# Fitting a nanobody to a zinc ribbon protein

How do you grip a surface that mixes opposite charges with patches of hydrocarbon? This site offers loops bearing an aspartate and leucines, beside a helical stretch bearing an arginine and a glutamate. Our target is a zinc ribbon domain-containing protein from Alphaproteobacteria, and our binder is a nanobody. Every structure and binding outcome here comes from computation, with nothing measured.

The target sequence: MSLLCQSCGMPFSRSGLAHGHESDGSPSADYCALCYDGGVFLQPAMKRTSMQHLVMHSFEREGWPNAAAWAATRHIAFLKRWRGTKTPQT

The starting nanobody: QVQLQESGGGLVQPGGSLRLSCAASGDISRFRLMGWYRQSPGKQRELVATIHRTGETAHVYSVKGRFTISRENAKNAWYLQMNSLKPEDTGVYYCHARNRRNEDSWGQGTQVTVSS

Predicted complex (target, then binder):
């Protein structure tokens, strides 16, 4: 069971971040409900840099300075979804 | 073919509330996932909230505690209750559904503007 969503990098310990589901309906160990469902990513063609920008934008909407939002999203590059692999096949 | 139509958008002052509705032309119990996305000018479309066929919901960080997704199977509709609106919530809101074959359906979008 991962501590962070391996797609968007948000912690599961944050209130309300549910796990996504595999195709058999079981909870995903790695991916949150905002990124993943039915055994596939909700946006399978998304690039890593686009994910970083979306998460940065979400922090900035909550009042974070740009530099802090940038720093908080560097770890996304090392998550399971993005580590040197192409977008999973559907 | 299922068609989706949003309603409930408009102009509202900061701190105000709106309720978006998505009406489906078919039986929404056939969808595995239903949701709302939004697109602000100059930004990429982003997910806002999802509701799974089991009833489980999820909301992005920037709207958590302020927005609530819900559904009403009997009316073939789902909703986004938006409270404590901020100017940053301005954008075009799209409803989205995904069936059990991972086929997506989208609405045409409804404008939400939060301005004093």
């Amino acid at each position: 069971m991962s501590l962070l969503c391996q797609s968007c990098g948000m912690p599961f310990s944050r209130s309300g971040l549910a796990h996504g589901h595999e195709s058999d309906g079981s909870p995903s160990a790695d991916y949150c409900a905002l990124c993943y469902d039915g055994g596939v990513f909700l946006q399978p063609a998304m690039k890593r840099t686009s994910m970083q920008h979306l998460v940065m934008h979400s922090f900035e909407r909550e009042g974070w300075p740009n530099a802090a939002a940038w720093a908080a999203t560097r770890h996304i590059a090392f998550l399971k979804r993005w580590r040197g692999t192409k977008t999973p096949q559907t | 073919q299922v068609q989706l139509q949003e309603s409930g958008g408009g102009l509202v002052q900061p701190g105000g509330s709106l309720r978006l509705s998505c009406a489906a032309s078919g039986d929404i119990s056939r969808f595995r996932l239903m949701g709302w996305y939004r697109q602000s000018p100059g930004k990429q479309r982003e997910l806002v909230a999802t509701i799974h066929r089991t009833g489980e919901t999820a909301h992005v960080y920037s709207v958590k505690g302020r927005f609530t997704i819900s559904r009403e199977n009997a009316k073939n509709a789902w909703y986004l209750q938006m409270n404590s609106l901020k100017p940053e919530d301005t954008g075009v809101y799209y409803c989205h559904a995904r069936n059990r074959r991972n086929e997506d359906s989208w609405g045409q979008g409804t404008q939400v503007t939060v301005s004093s």

Numbering runs sequentially along each chain, without an antibody scheme. At the outset, the nanobody's binding loops, the CDRs, meet the target's loops, while its framework reaches the helices. Each variant is built on, and compared with, the best so far, which we call the working design.

## 1. p.Arg98Pro

We begin in CDR3, where Arg98 rests against the target's Leu42. It would seem that p.Arg98Pro leaves predicted affinity far lower. The complex can no longer be placed reliably. Proline gives up reach and charge and constrains the backbone, any of which could matter.

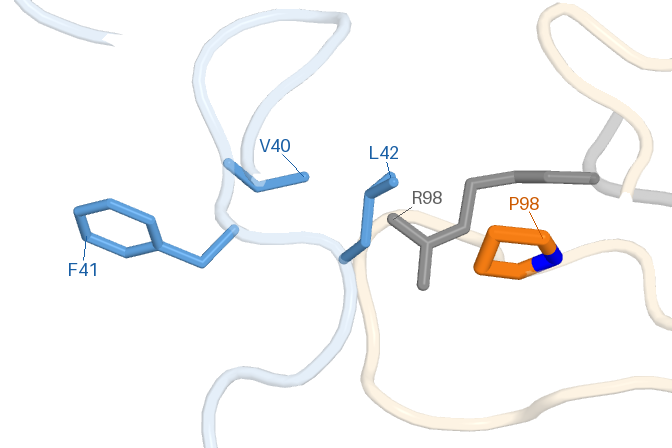
The p.Arg98Pro site near target Val40, Phe41 and Leu42, with the old side chain gray, the new one orange and target residues blue. The close-ups each come from a single predicted structure, whose polar contacts are dashed; the text counts only contacts that most of the models share.

## 2. p.Glu56Leu

In CDR2, Glu56 lies against the target's Ala18. The p.Glu56Leu variant's predicted affinity drops sharply, and no dependable binding geometry emerges. Leucine might look a natural partner for alanine, but this position may need a polar group. The one contact does not explain so large a loss.

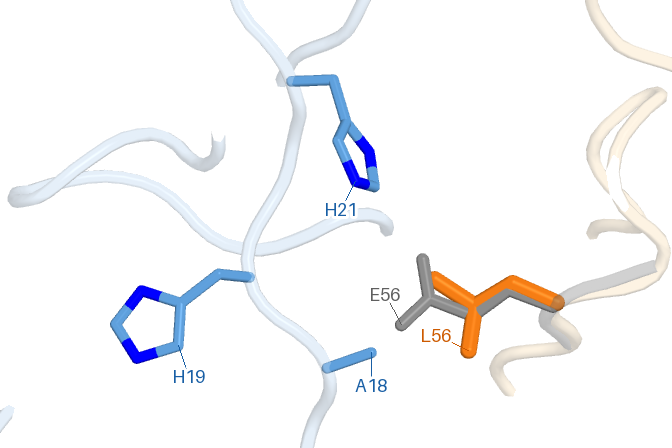
The p.Glu56Leu site beside target Ala18, His19 and His21.

## 3. p.Ala58Val

Nearby in CDR2, Ala58 touches the target's Leu34. The p.Ala58Val mutation compromises predicted affinity. Valine still meets Leu34, and binder Gln44 gains contacts with target Ser50. But the binder's His52 loses its hydrogen bond to target Asp37, while its Glu56 and Tyr61 leave target Ala18 and Met10. The extra bulk probably nudges the partners out of register.

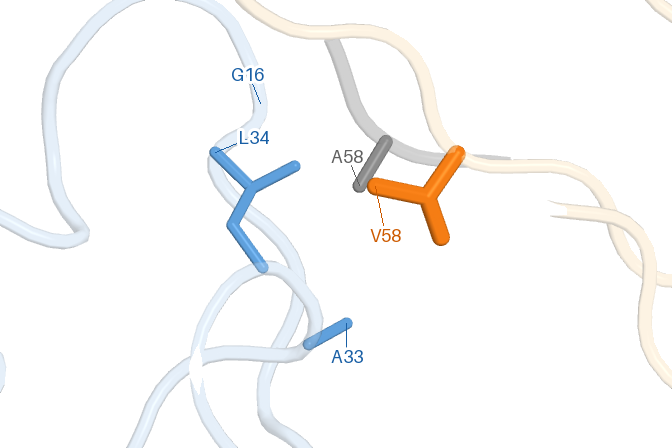
The p.Ala58Val site with target Gly16, Ala33 and Leu34.

## 4. p.Arg32Lys

Arg32, in CDR1, forms a salt bridge with the target's Asp37 and lies against both it and Gly38. With p.Arg32Lys, modelled affinity appears much lower, and the binding arrangement becomes uncertain. Lysine keeps the positive charge, so the site may depend on arginine's longer reach and flat guanidinium group, which can donate several hydrogen bonds.

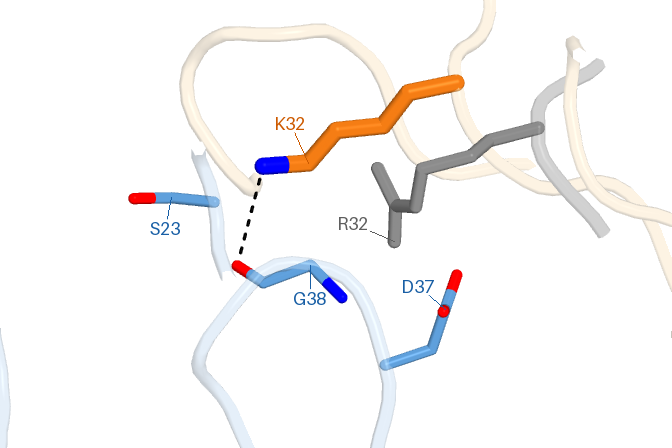
The p.Arg32Lys site near target Ser23, Asp37 and Gly38.

## 5. p.Arg98Glu

Back to Arg98 and its contact with target Leu42. The p.Arg98Glu variant's predicted affinity falls steeply, leaving no trustworthy placement. Glutamate is easier on the backbone than proline, which suggests that the arginine side chain itself matters. A negative charge may also be unwelcome near the target's Asp37.

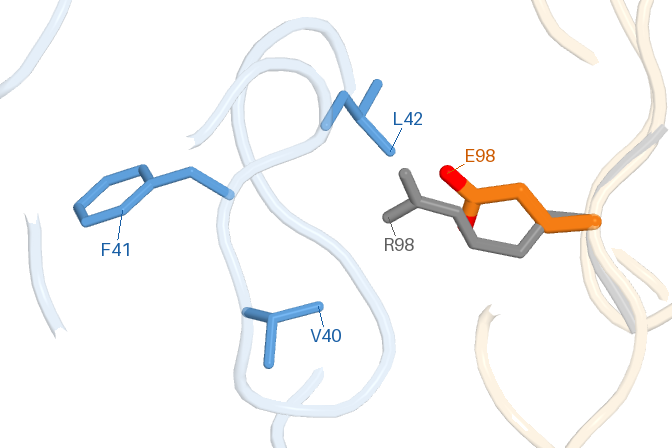
The p.Arg98Glu variant laid onto the earlier design's pose, with target Val40, Phe41 and Leu42.

## 6. p.Leu33Met

Leu33, in CDR1, sits against the target's Asp37 and Leu42. The p.Leu33Met mutation largely spares predicted affinity. Methionine keeps both contacts, and binder Glu88 settles against target Arg61. Either hydrophobic side chain seems able to fill this space, and with no clear gain, leucine stays.

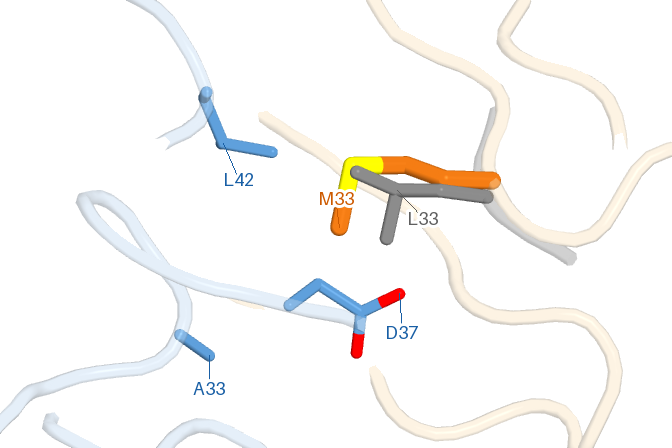
The p.Leu33Met site with target Ala33, Asp37 and Leu42.

## 7. p.His59Phe

His59, in CDR2, only grazes the target's Leu34. It would seem that p.His59Phe leaves predicted affinity higher, and it joins the working design. Phenylalanine brushes both Leu17 and Leu34 on the target. Binder Glu88 gains contact with target Arg61, while binder Arg32 and Val60 lose touch with target Gly38 and Leu34, respectively. A nonpolar ring plausibly suits the two leucines, although the contacts are light.

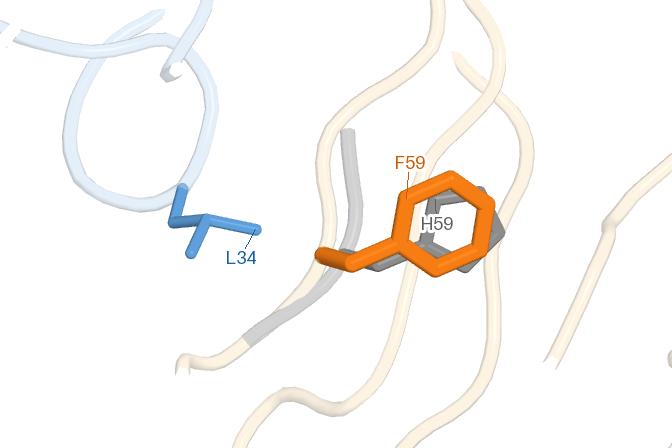
The p.His59Phe site beside target Leu34.

## 8. p.His52Thr

In the updated working design, His52 of CDR2 leans against the target's His21. The p.His52Thr variant's computed affinity decreases greatly. Threonine makes no lasting contact with the target, probably because it is too short to span the gap that the ring fills.

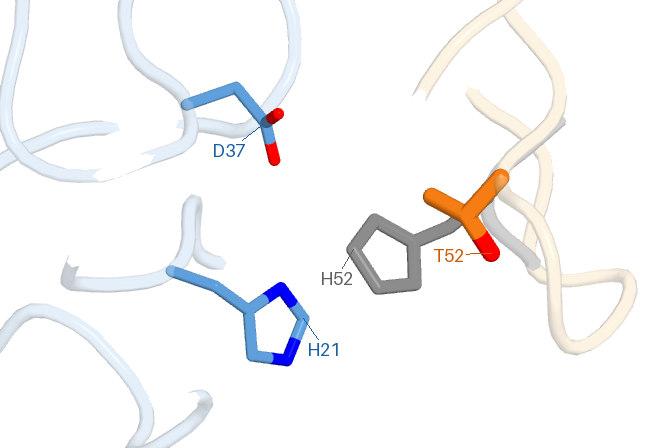
The p.His52Thr site with target His21 and Asp37.

## 9. p.Arg53Glu

Its CDR2 neighbor, Arg53, has no persistent partner on the target. The p.Arg53Glu mutation boosts predicted affinity, so we carry it forward. Glutamate has no such partner either, and contacts cannot account for the gain. The charge reversal might alter longer-range electrostatics or the loop's preferred shape.

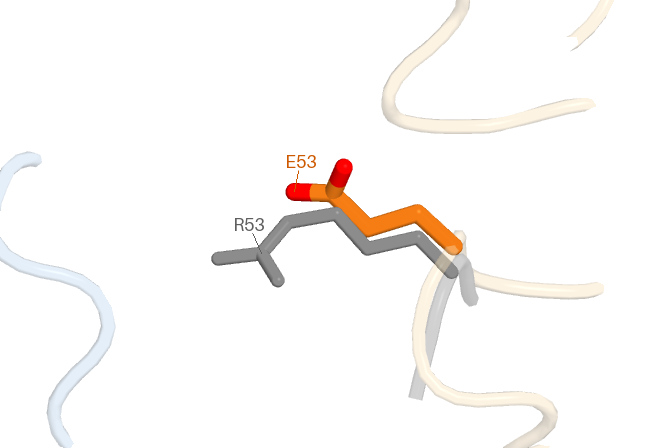
The p.Arg53Glu site, with no target residue close enough to draw.

## 10. p.Asn99Asp

Asn99, in CDR3, also makes no sustained contact with the target. It would seem that p.Asn99Asp leaves predicted affinity about where it was. Aspartate stays similarly unengaged, so adding negative charge is apparently no general recipe. We keep asparagine.

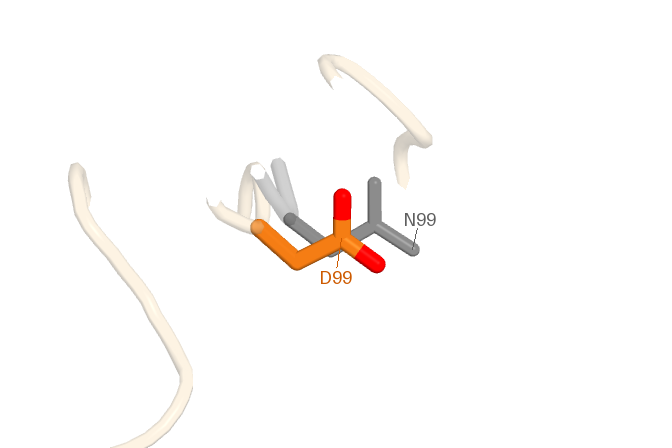
The p.Asn99Asp site, with no target residue within drawing range.

## 11. p.Ala58Phe

We return to Ala58, which still touches target Leu34. The p.Ala58Phe variant's predicted affinity decreases drastically. The ring meets target Ala18 and Ala33 instead, and binder Tyr61 and Arg98 find new partners in target Arg14 and the Phe41 backbone. Meanwhile, binder Gln44 loses target Ser50 and Leu54, and binder His52 loses target His21. Together with valine, this suggests that added bulk here displaces the wider interface.

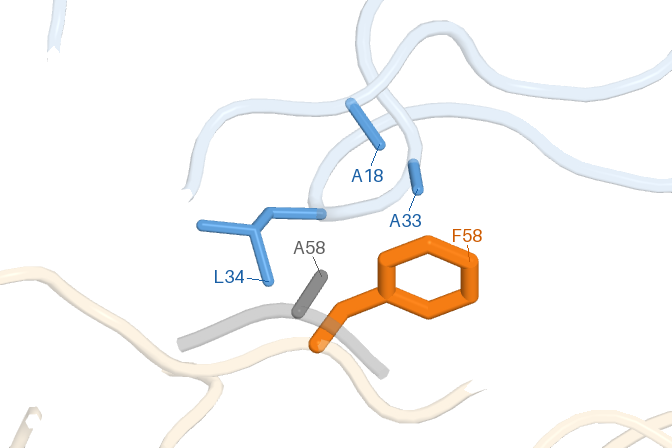
The p.Ala58Phe site among target Ala18, Ala33 and Leu34.

## 12. p.Asp104Asn

Asp104, in CDR3, has no regular contact with the target. With p.Asp104Asn, expected affinity appears higher, and the mutation enters the working design. Asparagine does not engage the target either, but binder Arg98 now forms a salt bridge with target Asp37. Removing a nearby negative charge may free that arginine to reach across the interface.

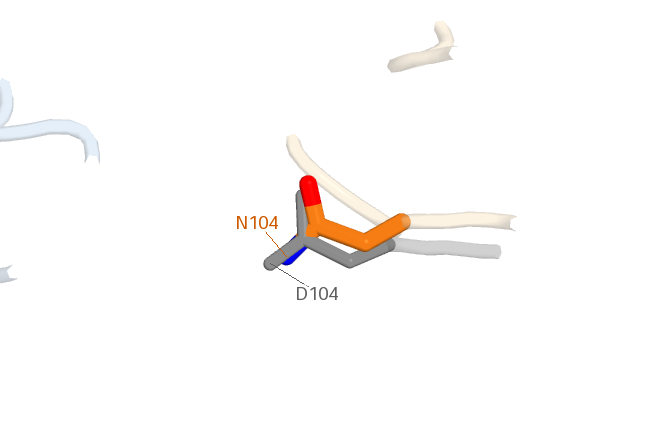
The p.Asp104Asn site, with no target residue near enough to show.

## 13. p.Arg98Leu

Binder Arg98 now both pairs with target Asp37 and rests against Leu42. The p.Arg98Leu mutation weakens predicted binding. Leucine cannot form the salt bridge and only skims Leu42. The binder's Arg32, Tyr37 and Glu46 pick up contacts, but its Leu33, His52 and Glu56 lose theirs with target Asp37, His21 and Ala18. Arginine seems to offer a combination of length and positive charge that proline, glutamate and leucine all lack.

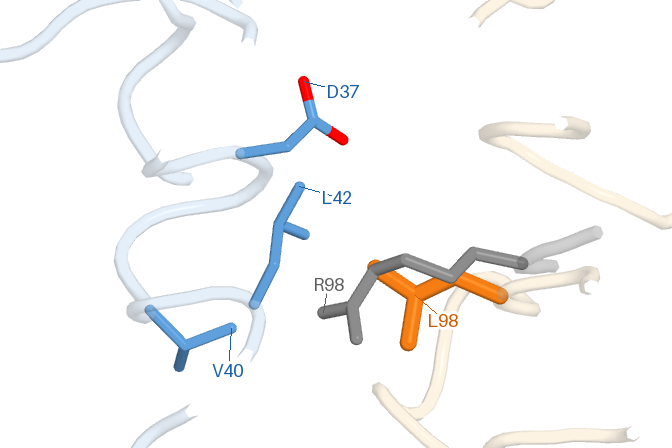
The p.Arg98Leu site with target Asp37, Val40 and Leu42.

## 14. p.Asn102Trp

Asn102, in CDR3, hydrogen-bonds to the backbone of the target's Gly38. The p.Asn102Trp variant's modelled affinity is far lower. Tryptophan lies against target Gly38 and Val40 without that bond. Binder His52 regains its hydrogen bond to target Asp37, but binder Leu33 loses touch with Asp37, and binder Gln44 loses its bond to the target's Ser50 backbone. The large ring probably disturbs a fit that a small amide suits.

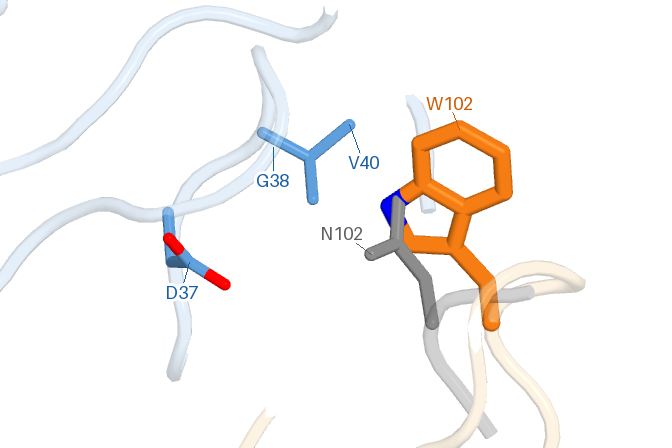
The p.Asn102Trp site near target Asp37, Gly38 and Val40.

## 15. p.Arg32Leu

Binder Arg32 still lies against target Asp37 and forms its salt bridge. The p.Arg32Leu mutation severely compromises predicted affinity, and no reliable complex is found. Leucine offers the carboxylate neither charge nor hydrogen bonds, and the lysine result suggests that both geometry and charge are involved.

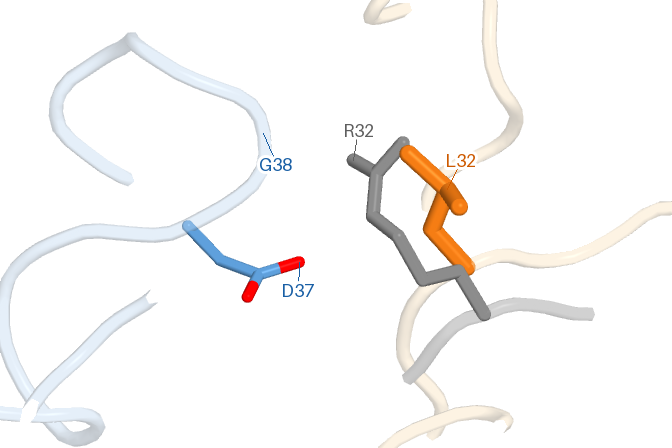
The p.Arg32Leu site beside target Asp37 and Gly38.

## 16. p.Arg32Ile

The same pairing of binder Arg32 with target Asp37 now meets another hydrocarbon shape. It would seem that p.Arg32Ile leaves predicted affinity much lower. Again the nanobody's position is unresolved. What lysine, leucine and isoleucine all lack is the guanidinium group, making it the likely requirement.

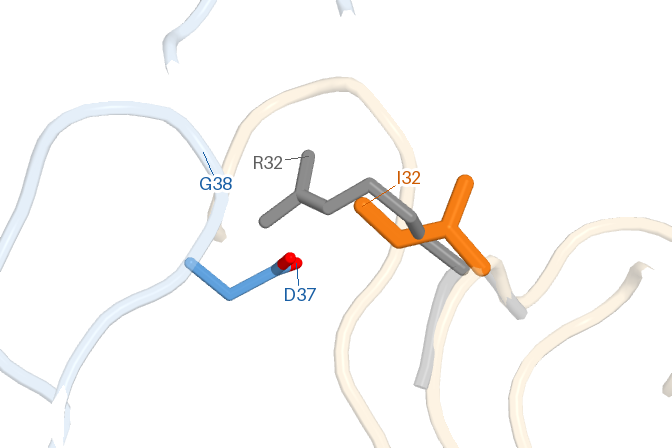
The p.Arg32Ile site beside target Asp37 and Gly38.

## 17. p.Phe59His

The binder's Phe59 lightly touches target Leu17 and Leu34, and this mutation restores the original histidine. The p.Phe59His variant's predicted affinity decreases. Histidine grazes target Gly16 and Leu34, and binder Val60 regains Leu34, but binder Glu88 loses its backbone hydrogen bond with target Arg61. The preference for the nonpolar ring thus appears to hold with the later mutations in place, and phenylalanine stays.

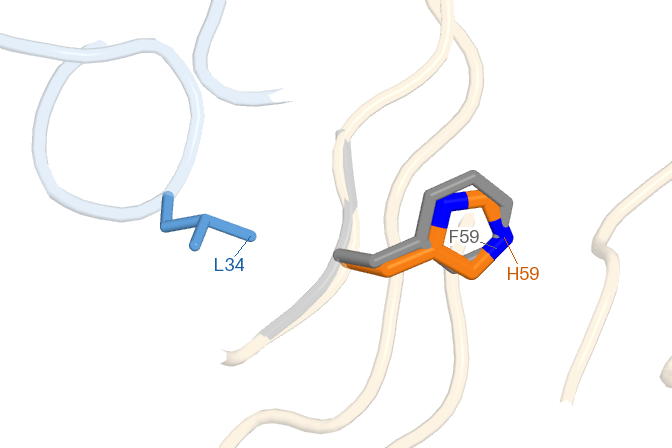
The p.Phe59His site next to target Leu34.

## What this target asks of a binder

The best design carries p.Arg53Glu, p.His59Phe and p.Asp104Asn. It is predicted to bind far better than the starting nanobody, through a confidently modelled interface.

Its sequence: QVQLQESGGGLVQPGGSLRLSCAASGDISRFRLMGWYRQSPGKQRELVATIHETGETAFVYSVKGRFTISRENAKNAWYLQMNSLKPEDTGVYYCHARNRRNENSWGQGTQVTVSS

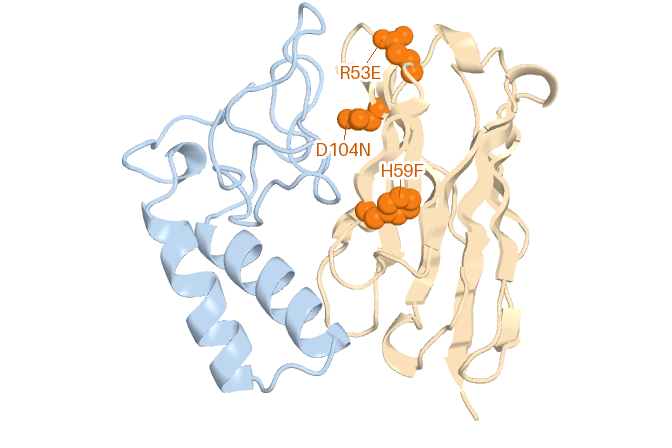
The whole final complex, with the target pale blue, the binder pale orange and side chains that differ from the start as orange spheres.

Around the target's Asp37, the predictions favor arginines at binder positions 32 and 98. They favor a hydrophobic leucine or methionine at 33, against target Leu42, and the small amide of Asn102 at the target's Gly38 backbone.

In CDR2, they favor His52 against target His21, Glu56 beside target Ala18, a small alanine at 58 against target Leu34, and phenylalanine at 59 near the target's leucines. Away from direct contact, they prefer glutamate at 53 and neutral asparagine at 104.

The framework supplies the other half of the modelled grip. Its Glu46 and Lys86 form salt bridges with target Arg61 and Glu62, its Gln44 hydrogen-bonds to the target's Ser50 backbone, and its Tyr61 lies against target Met10, Phe59 and Glu62. These binder positions remain unmutated, so their preferences are untested.

The predictions argue against replacing either arginine at Asp37, adding bulk at 58 or 102, shortening 52, or trading the glutamate at 56 for leucine. They favor keeping the close-fitting contacts and making adjustments around their edges.